Mutations in a minibinder against a Mg chelatase-related protein

The target is the Mg chelatase-related protein C-terminal domain-containing protein from Aliarcobacter.

Target sequence, possibly a single domain: MVSNIKKYCLLDSETSDILEKARVNYSLSFRSINKILKVARTIADINENEFITKGDLLKSLNFRKR

Starting binder: SDDEWEVDFDEDGDIRFKAPKGYSEETQNKIHDLFELMAFVPGSGKSKEEKRELIKEYAKKLIELVKNRDPKAVRKLLREFISKFQ

Backbone model:
Amino acid sequence: MVSNIKKYCLLDSETSDILEKARVNYSLSFRSINKILKVARTIADINENEFITKGDLLKSLNFRKR
Amino acid sequence: SDDEWEVDFDEDGDIRFKAPKGYSEETQNKIHDLFELMAFVPGSGKSKEEKRELIKEYAKKLIELVKNRDPKAVRKLLREFISKFQ
């Protein structure tokens, strides 16, 4: 089965821009980006969001900074 | 459904878990994603061992809640876990 990972990567343009800025600013590897998105998807589920929102992504990124 | 999950940590601090037989791949992946979130939360103010013990404790509770199809309780428990590190 084609993985559901591609659905995790479907972000609106604002949220995608935030992730790209974070990637550049923190020099994030592909592996780190995938982990941040996976965790953001789990946070979106906790918040009952069908799609990863800006807030879900920012929460995941905030966990990663430490 | 009476089987026990194994949850542990390797020397690098990465979570390792093993699902008992009888769980669907979907259920296993859901539980794994919750464990990954707990491991991802920074351990601010707690030792590595304290965080590991909290993860093991909450993992047992989360497994039961997922088995009982209680997503509200899962969300509440995860919020509680996260609050321990703020």

All structures and outcomes described here are computed rather than measured, and real binding may differ.

The first mutant combines F40M, R75V and R79L. In the binder, F40 on helix 1 lies against target K35, I36, V39, F63 and R64. On helix 3, R75 touches target I46 and forms a salt bridge with E48, while R79 grazes target N47. Under these mutations, predicted binding is far worse, and the starting design remains the running best. The mutant cannot be placed reliably on the target. Losing an aromatic ring and a charge pair may be responsible, but the effects cannot be separated.

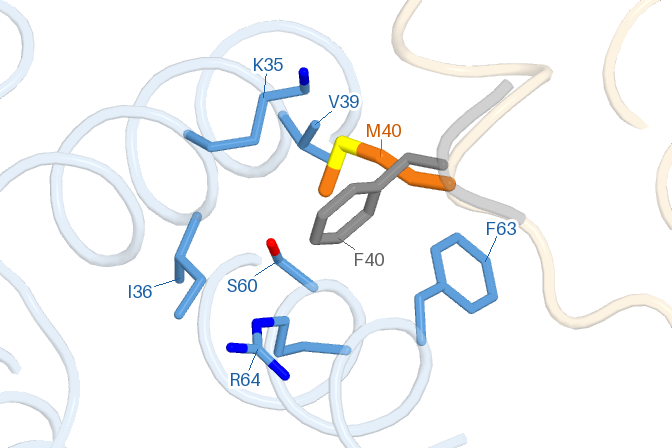
F40M, overlaid on the earlier design's pose, with the old side chain in gray, the new one in orange and target K35, I36, V39, S60, F63 and R64 in blue. These views use one predicted model apiece and draw its polar contacts as dashes; the discussion ignores those that don't recur across predictions.

The next mutant pairs L78M with Q86E. Binder L78, on helix 3, rests on target I46, and the terminal Q86 has no stable partner. This binder is predicted to be tighter than the running best, and both mutations are kept. M78 still meets I46, and E86 forms a salt bridge with target K59. The new charge pair is a plausible cause, although the flexible methionine may also contribute.

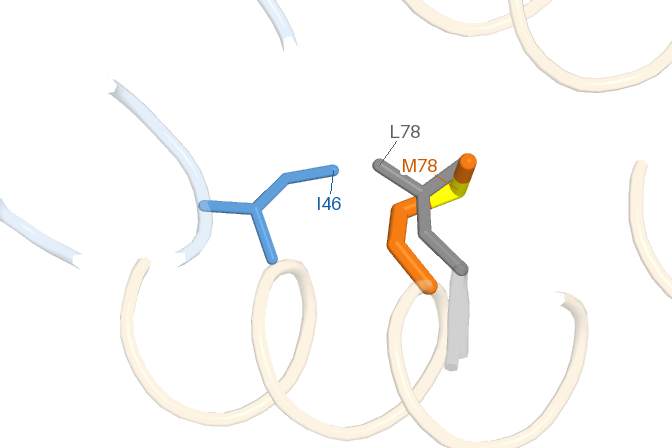
L78M beside target I46.

R79K changes a binder arginine that now leans on target I46 and hydrogen bonds to its backbone. Once it is made, the binder is expected to grip about as tightly as the running best does, and R79 stays. Lysine keeps the packing without the hydrogen bond, which suggests that this bond adds little.

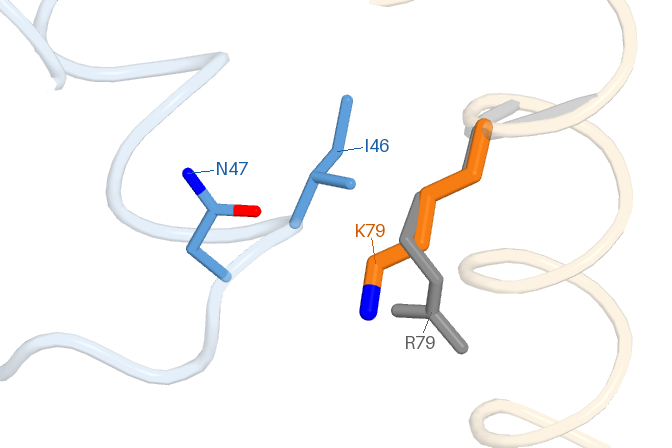
R79K beside target I46 and N47.

F85Y adds a hydroxyl to a ring on binder helix 3 that makes no lasting target contact. For predicted binding, the mutation is beneficial, and it is carried forward. Y85 has no stable partner either, but neighboring E86 gains packing against target F63 and a backbone hydrogen bond to R66, while binder E36 loses a salt bridge with target K38. The benefit may be indirect, with the more polar ring shifting the end of the chain.

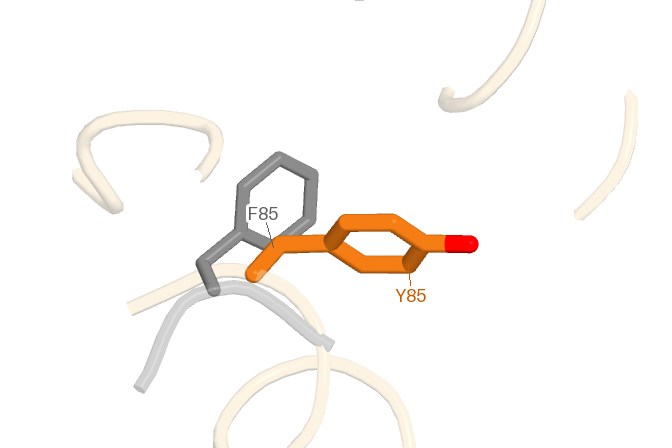
F85Y, with no target residue near enough to be drawn.

V41A shortens a side chain on binder helix 1 that touches target F63. Under V41A, modelled binding is worse, so the running best is unchanged. Alanine still reaches F63, but contacts along the binder's far end rearrange: I82 meets target I46 and K59, Y85 meets F63, and E86 loses both its K59 salt bridge and its F63 contact. The added packing apparently fails to make up for what is lost.

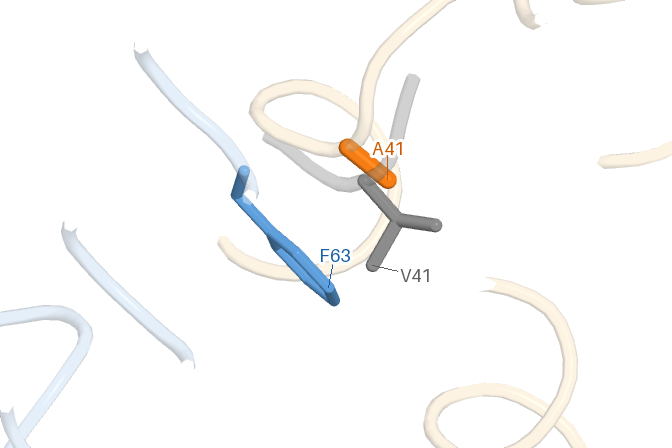
V41A beside target F63.

R79K is tried again, now with Y85 present and the binder's arginine still touching and hydrogen bonding to target I46. The prediction puts this binder on par with the running best, and the mutation is not adopted. As before, lysine preserves only the packing, so either long, basic side chain seems to serve.

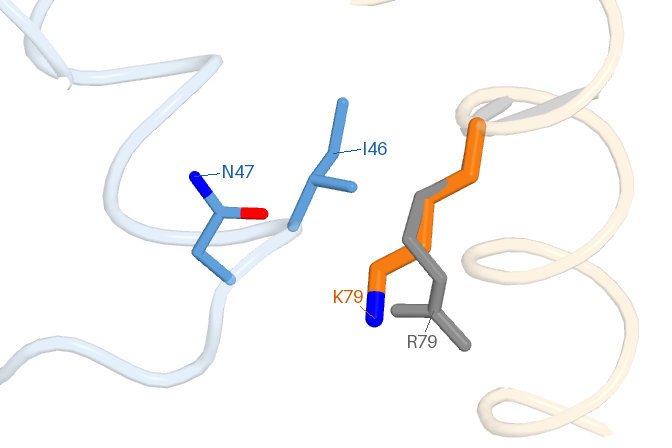
R79K with target I46 and N47 alongside.

Another mutant joins F40M, R75K and R79L. Binder F40 contacts target K35, V39, F63 and R64, R75 pairs with target E48, and both arginines touch I46. With these changes, the binder is expected to hold far more loosely than the running best, and none is kept. M40 reaches the same residues, K75 keeps the salt bridge but not the packing on E48, and L79 touches I46 without a hydrogen bond. Binder L34 and E86 also leave target I46 and F63, respectively. With so much preserved, the contacts explain the large drop poorly. Methionine may fill the site less well than a flat ring, but it is not tested alone.

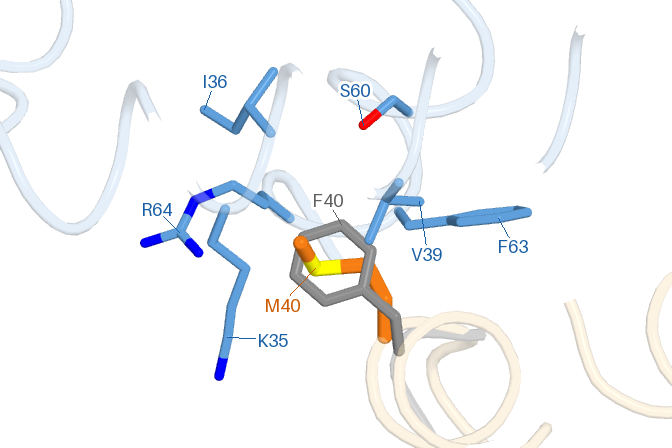
F40M among target K35, I36, V39, S60, F63 and R64.

Q28K, E36M and K84M come next. Binder E36, on helix 1, forms a salt bridge with target K35, whereas Q28 and K84 have no consistent partners. For binding, the combination is computed to be detrimental, and it is set aside. None of the new side chains engages the target, and binder L34 and E86 again lose touch with target I46 and F63. Removing an acid beside the target's lysines is a likely cause, though the other mutations may share in it.

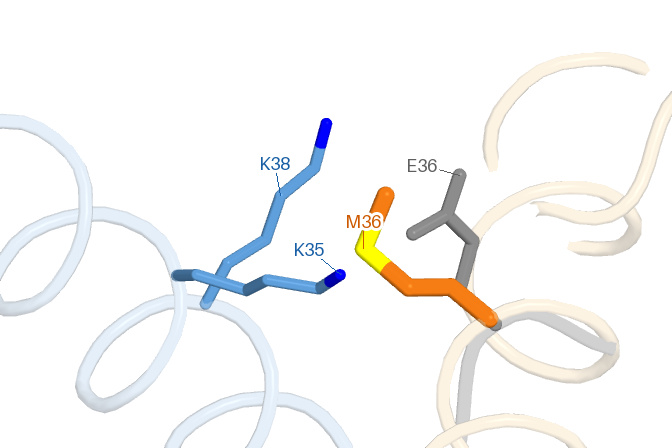
E36M near target K35 and K38.

The following mutant carries V41A, P42M and S83A. Binder V41 and P42 both touch target F63, P42 also touches R66, and S83 on helix 3 has no steady contact. Under these mutations, predicted binding is better, and all three enter the running best. A41 stays on F63, while M42 finds no stable partner. Binder S44 gains a backbone-to-backbone hydrogen bond with target R66, D12 gains a backbone hydrogen bond to target R31, and F40 reaches target S60, although L34 leaves target I46. Since V41A alone is unfavorable, the gain seems to require at least one companion mutation. Replacing the rigid proline may free the adjoining loop to approach R66.

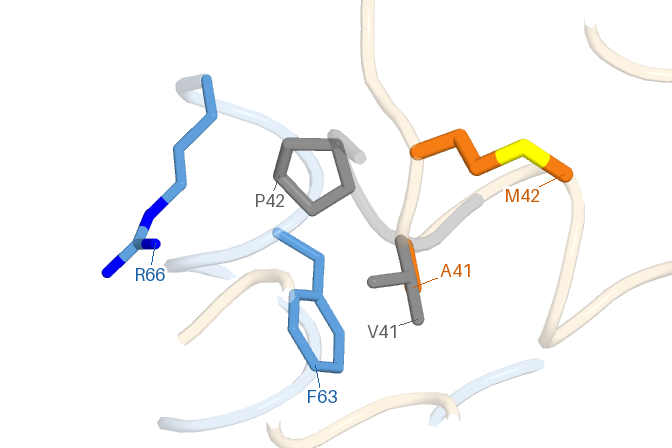
V41A and P42M near target F63 and R66.

F40W enlarges the binder ring that sits among target K35, V39, S60, F63 and R64. The modelled binder is likely looser than the running best, and F40 is retained. Tryptophan picks up target I36 and gives up S60. The site appears to select for shape as well as aromatic character, with phenylalanine the closer fit.

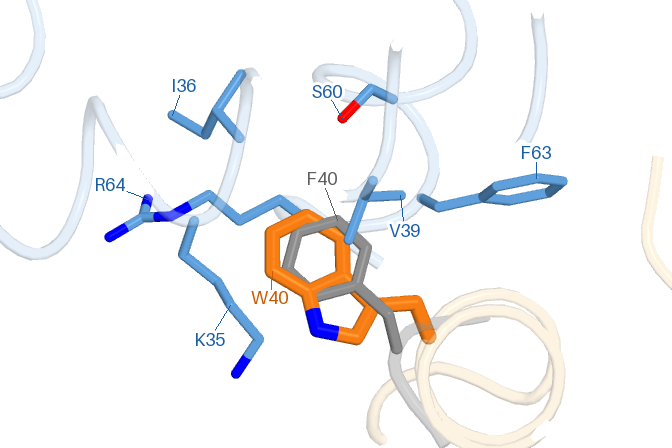
F40W among target K35, I36, V39, S60, F63 and R64.

D33I replaces an acid on binder helix 1 that pairs with target K38. Once it is made, the binder is predicted to grip far more loosely than the running best does, and D33 stays. Isoleucine settles against target T42, but the salt bridge is gone. This single mutation suggests that a small hydrophobic contact is a poor exchange for balancing the lysine's charge.

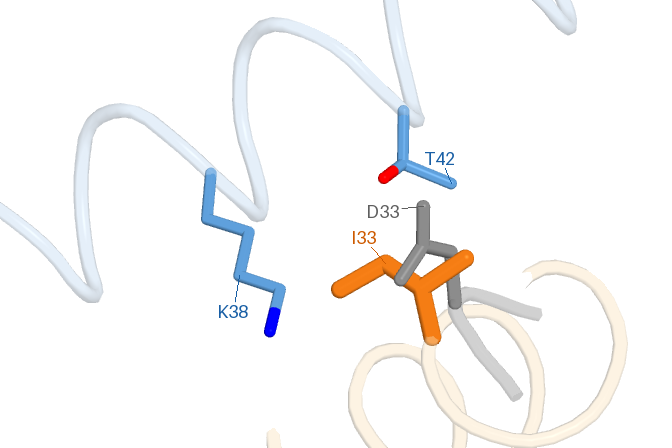
D33I beside target K38 and T42.

D14N, R79G and E86P are made together. Binder D14, on strand 2, forms salt bridges with target R31 and K35, R79 holds target I46, and E86 pairs with target K59 while touching F63. For predicted binding, the set is detrimental, and it is dropped. N14 offers only a hydrogen bond to K35, G79 loses contact, and P86 merely brushes target N62. The binder also loses the D12 bond to R31, the F40 contact with S60 and the R75 packing on E48, though its L34 returns to I46. Lost charge pairs probably matter, and glycine may also loosen helix 3.

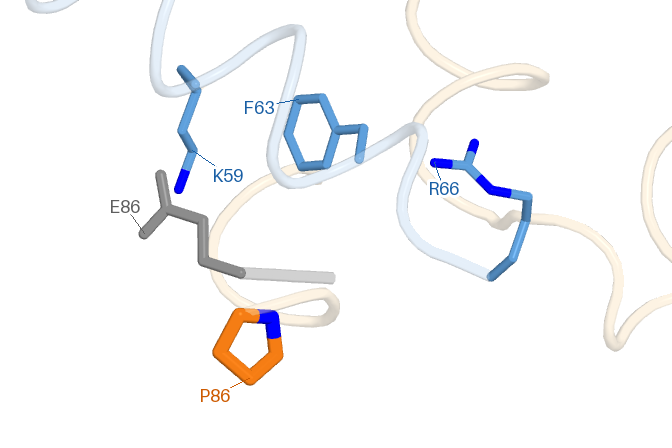
E86P near target K59, F63 and R66.

A further mutant combines D12N, F40R and E86D. Binder D12, in a loop, has a backbone hydrogen bond to target R31, F40 fills the site around target V39 and F63, and E86 engages target K59 and F63. Under this combination, computed binding is worse, and the running best stands. N12 disengages, R40 touches only K35, and D86 keeps the salt bridge without the packing. Binder I82 leaves F63, while A41 gains a backbone hydrogen bond to target R66. Trading a well-packed ring for a positive charge beside target K35 is a plausible cause, though not an isolated one.

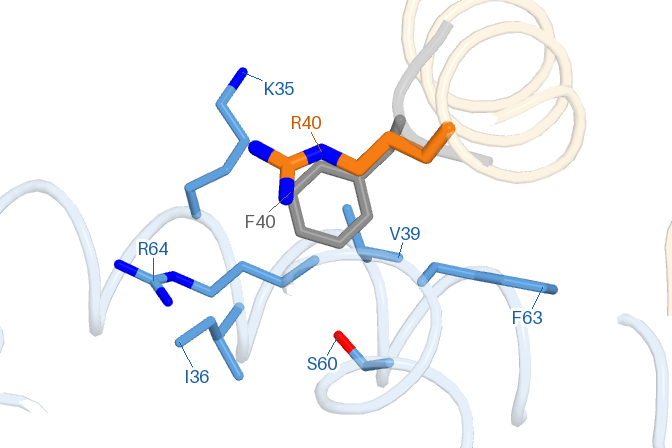
F40R among target K35, I36, V39, S60, F63 and R64.

D14A, A41K and R75Q alter three separate parts of the binder. D14 pairs with target R31 and K35, A41 touches target F63, and R75 lies on target I46 and pairs with E48. This binder is predicted to be far looser than the running best and is discarded. No dependable bound arrangement emerges, so its contacts are unknown. Removing salt bridges at both sites while placing a lysine near the hydrophobic F63 could account for the result.

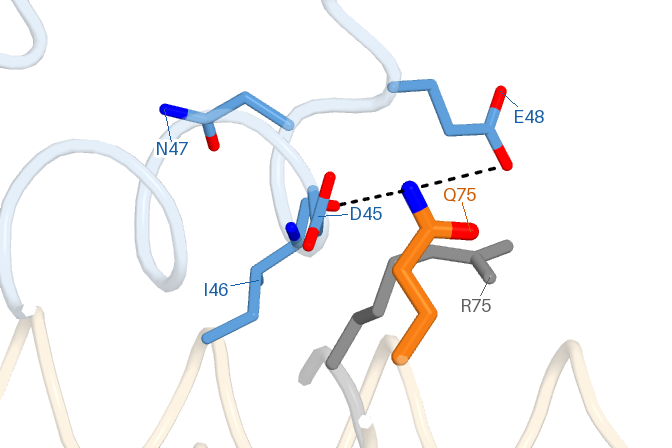
R75Q near target D45, I46, N47 and E48.

I82A trims a residue on binder helix 3 that rests against target F63. Once trimmed, the binder is expected to hold more loosely than the running best, so I82 remains. Alanine scarcely reaches F63, and binder R79 loses its hydrogen bond to target I46, although L34 gains contact there. The larger side chain is probably needed to cover the target's ring.

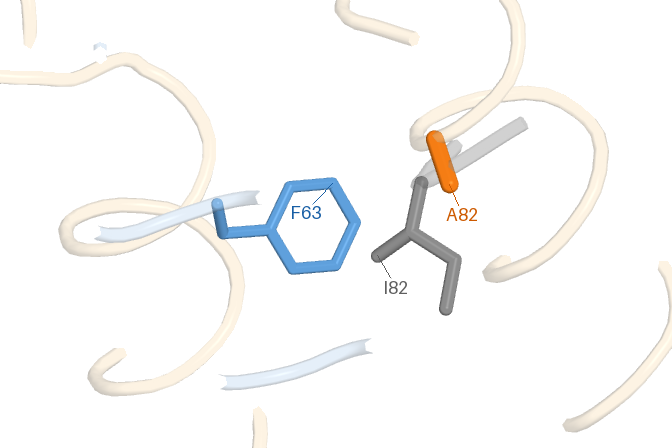
I82A beside target F63.

L37F enlarges a residue on binder helix 1 that lies against target T42 and I43. For modelled binding, the mutation is detrimental, and L37 is kept. Phenylalanine adds contacts with target V39, I46 and F63. Binder R79 gains a salt bridge with target E48 and I82 reaches I46, while E86 leaves F63. These mostly added contacts do not explain the decline, though the rigid ring may crowd a site that leucine already fills.

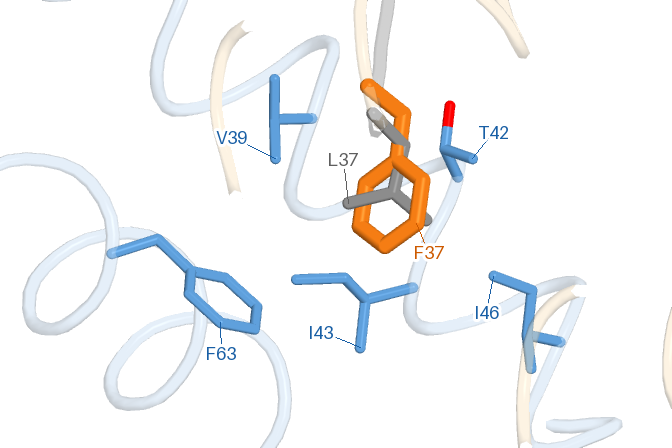
L37F among target V39, T42, I43, I46 and F63.

The best design overall carries V41A, P42M, L78M, S83A, F85Y and Q86E. It is predicted to bind far better than the starting design, with a confidently modelled interface.

Final binder: SDDEWEVDFDEDGDIRFKAPKGYSEETQNKIHDLFELMAFAMGSGKSKEEKRELIKEYAKKLIELVKNRDPKAVRKLMREFIAKYE

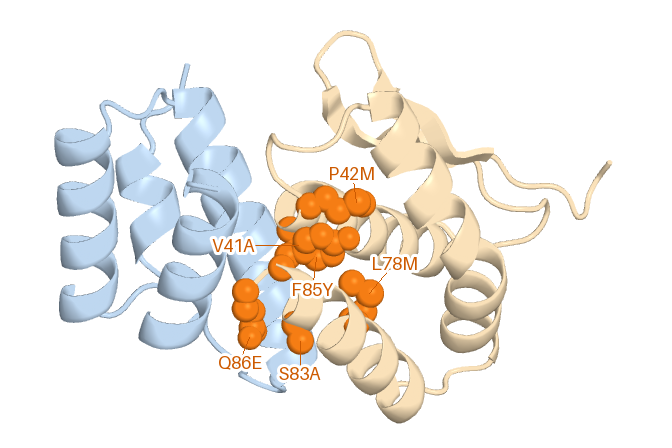
The final complex, with the target in pale blue, the binder in pale orange and the side chains that differ from the start as orange spheres.

The predictions favor a binder that covers the target's helical surface around V39, I43, I46 and F63 with closely sized hydrophobic side chains. In the binder, this means leucine at 37, phenylalanine at 40 and isoleucine at 82, supported by methionine at 78. Tyrosine is preferred to phenylalanine at 85, and alanine at 41 is favored only in the company of M42 and A83, where the binder's S44 can hydrogen bond to target R66.

Around this center, the predictions favor complementary charges. The clearest case is binder D33 opposite target K38. Evidence from combined mutations also supports D14 opposite target R31 and K35, E36 opposite K35, E86 opposite K59, and R75 opposite E48. Binder position 79 accepts arginine or lysine. The changes to avoid are neutralizing these charged partners, putting a positive charge at 40 or 41, shrinking 82, and enlarging 37 or 40, even when the bigger side chain touches more of the target.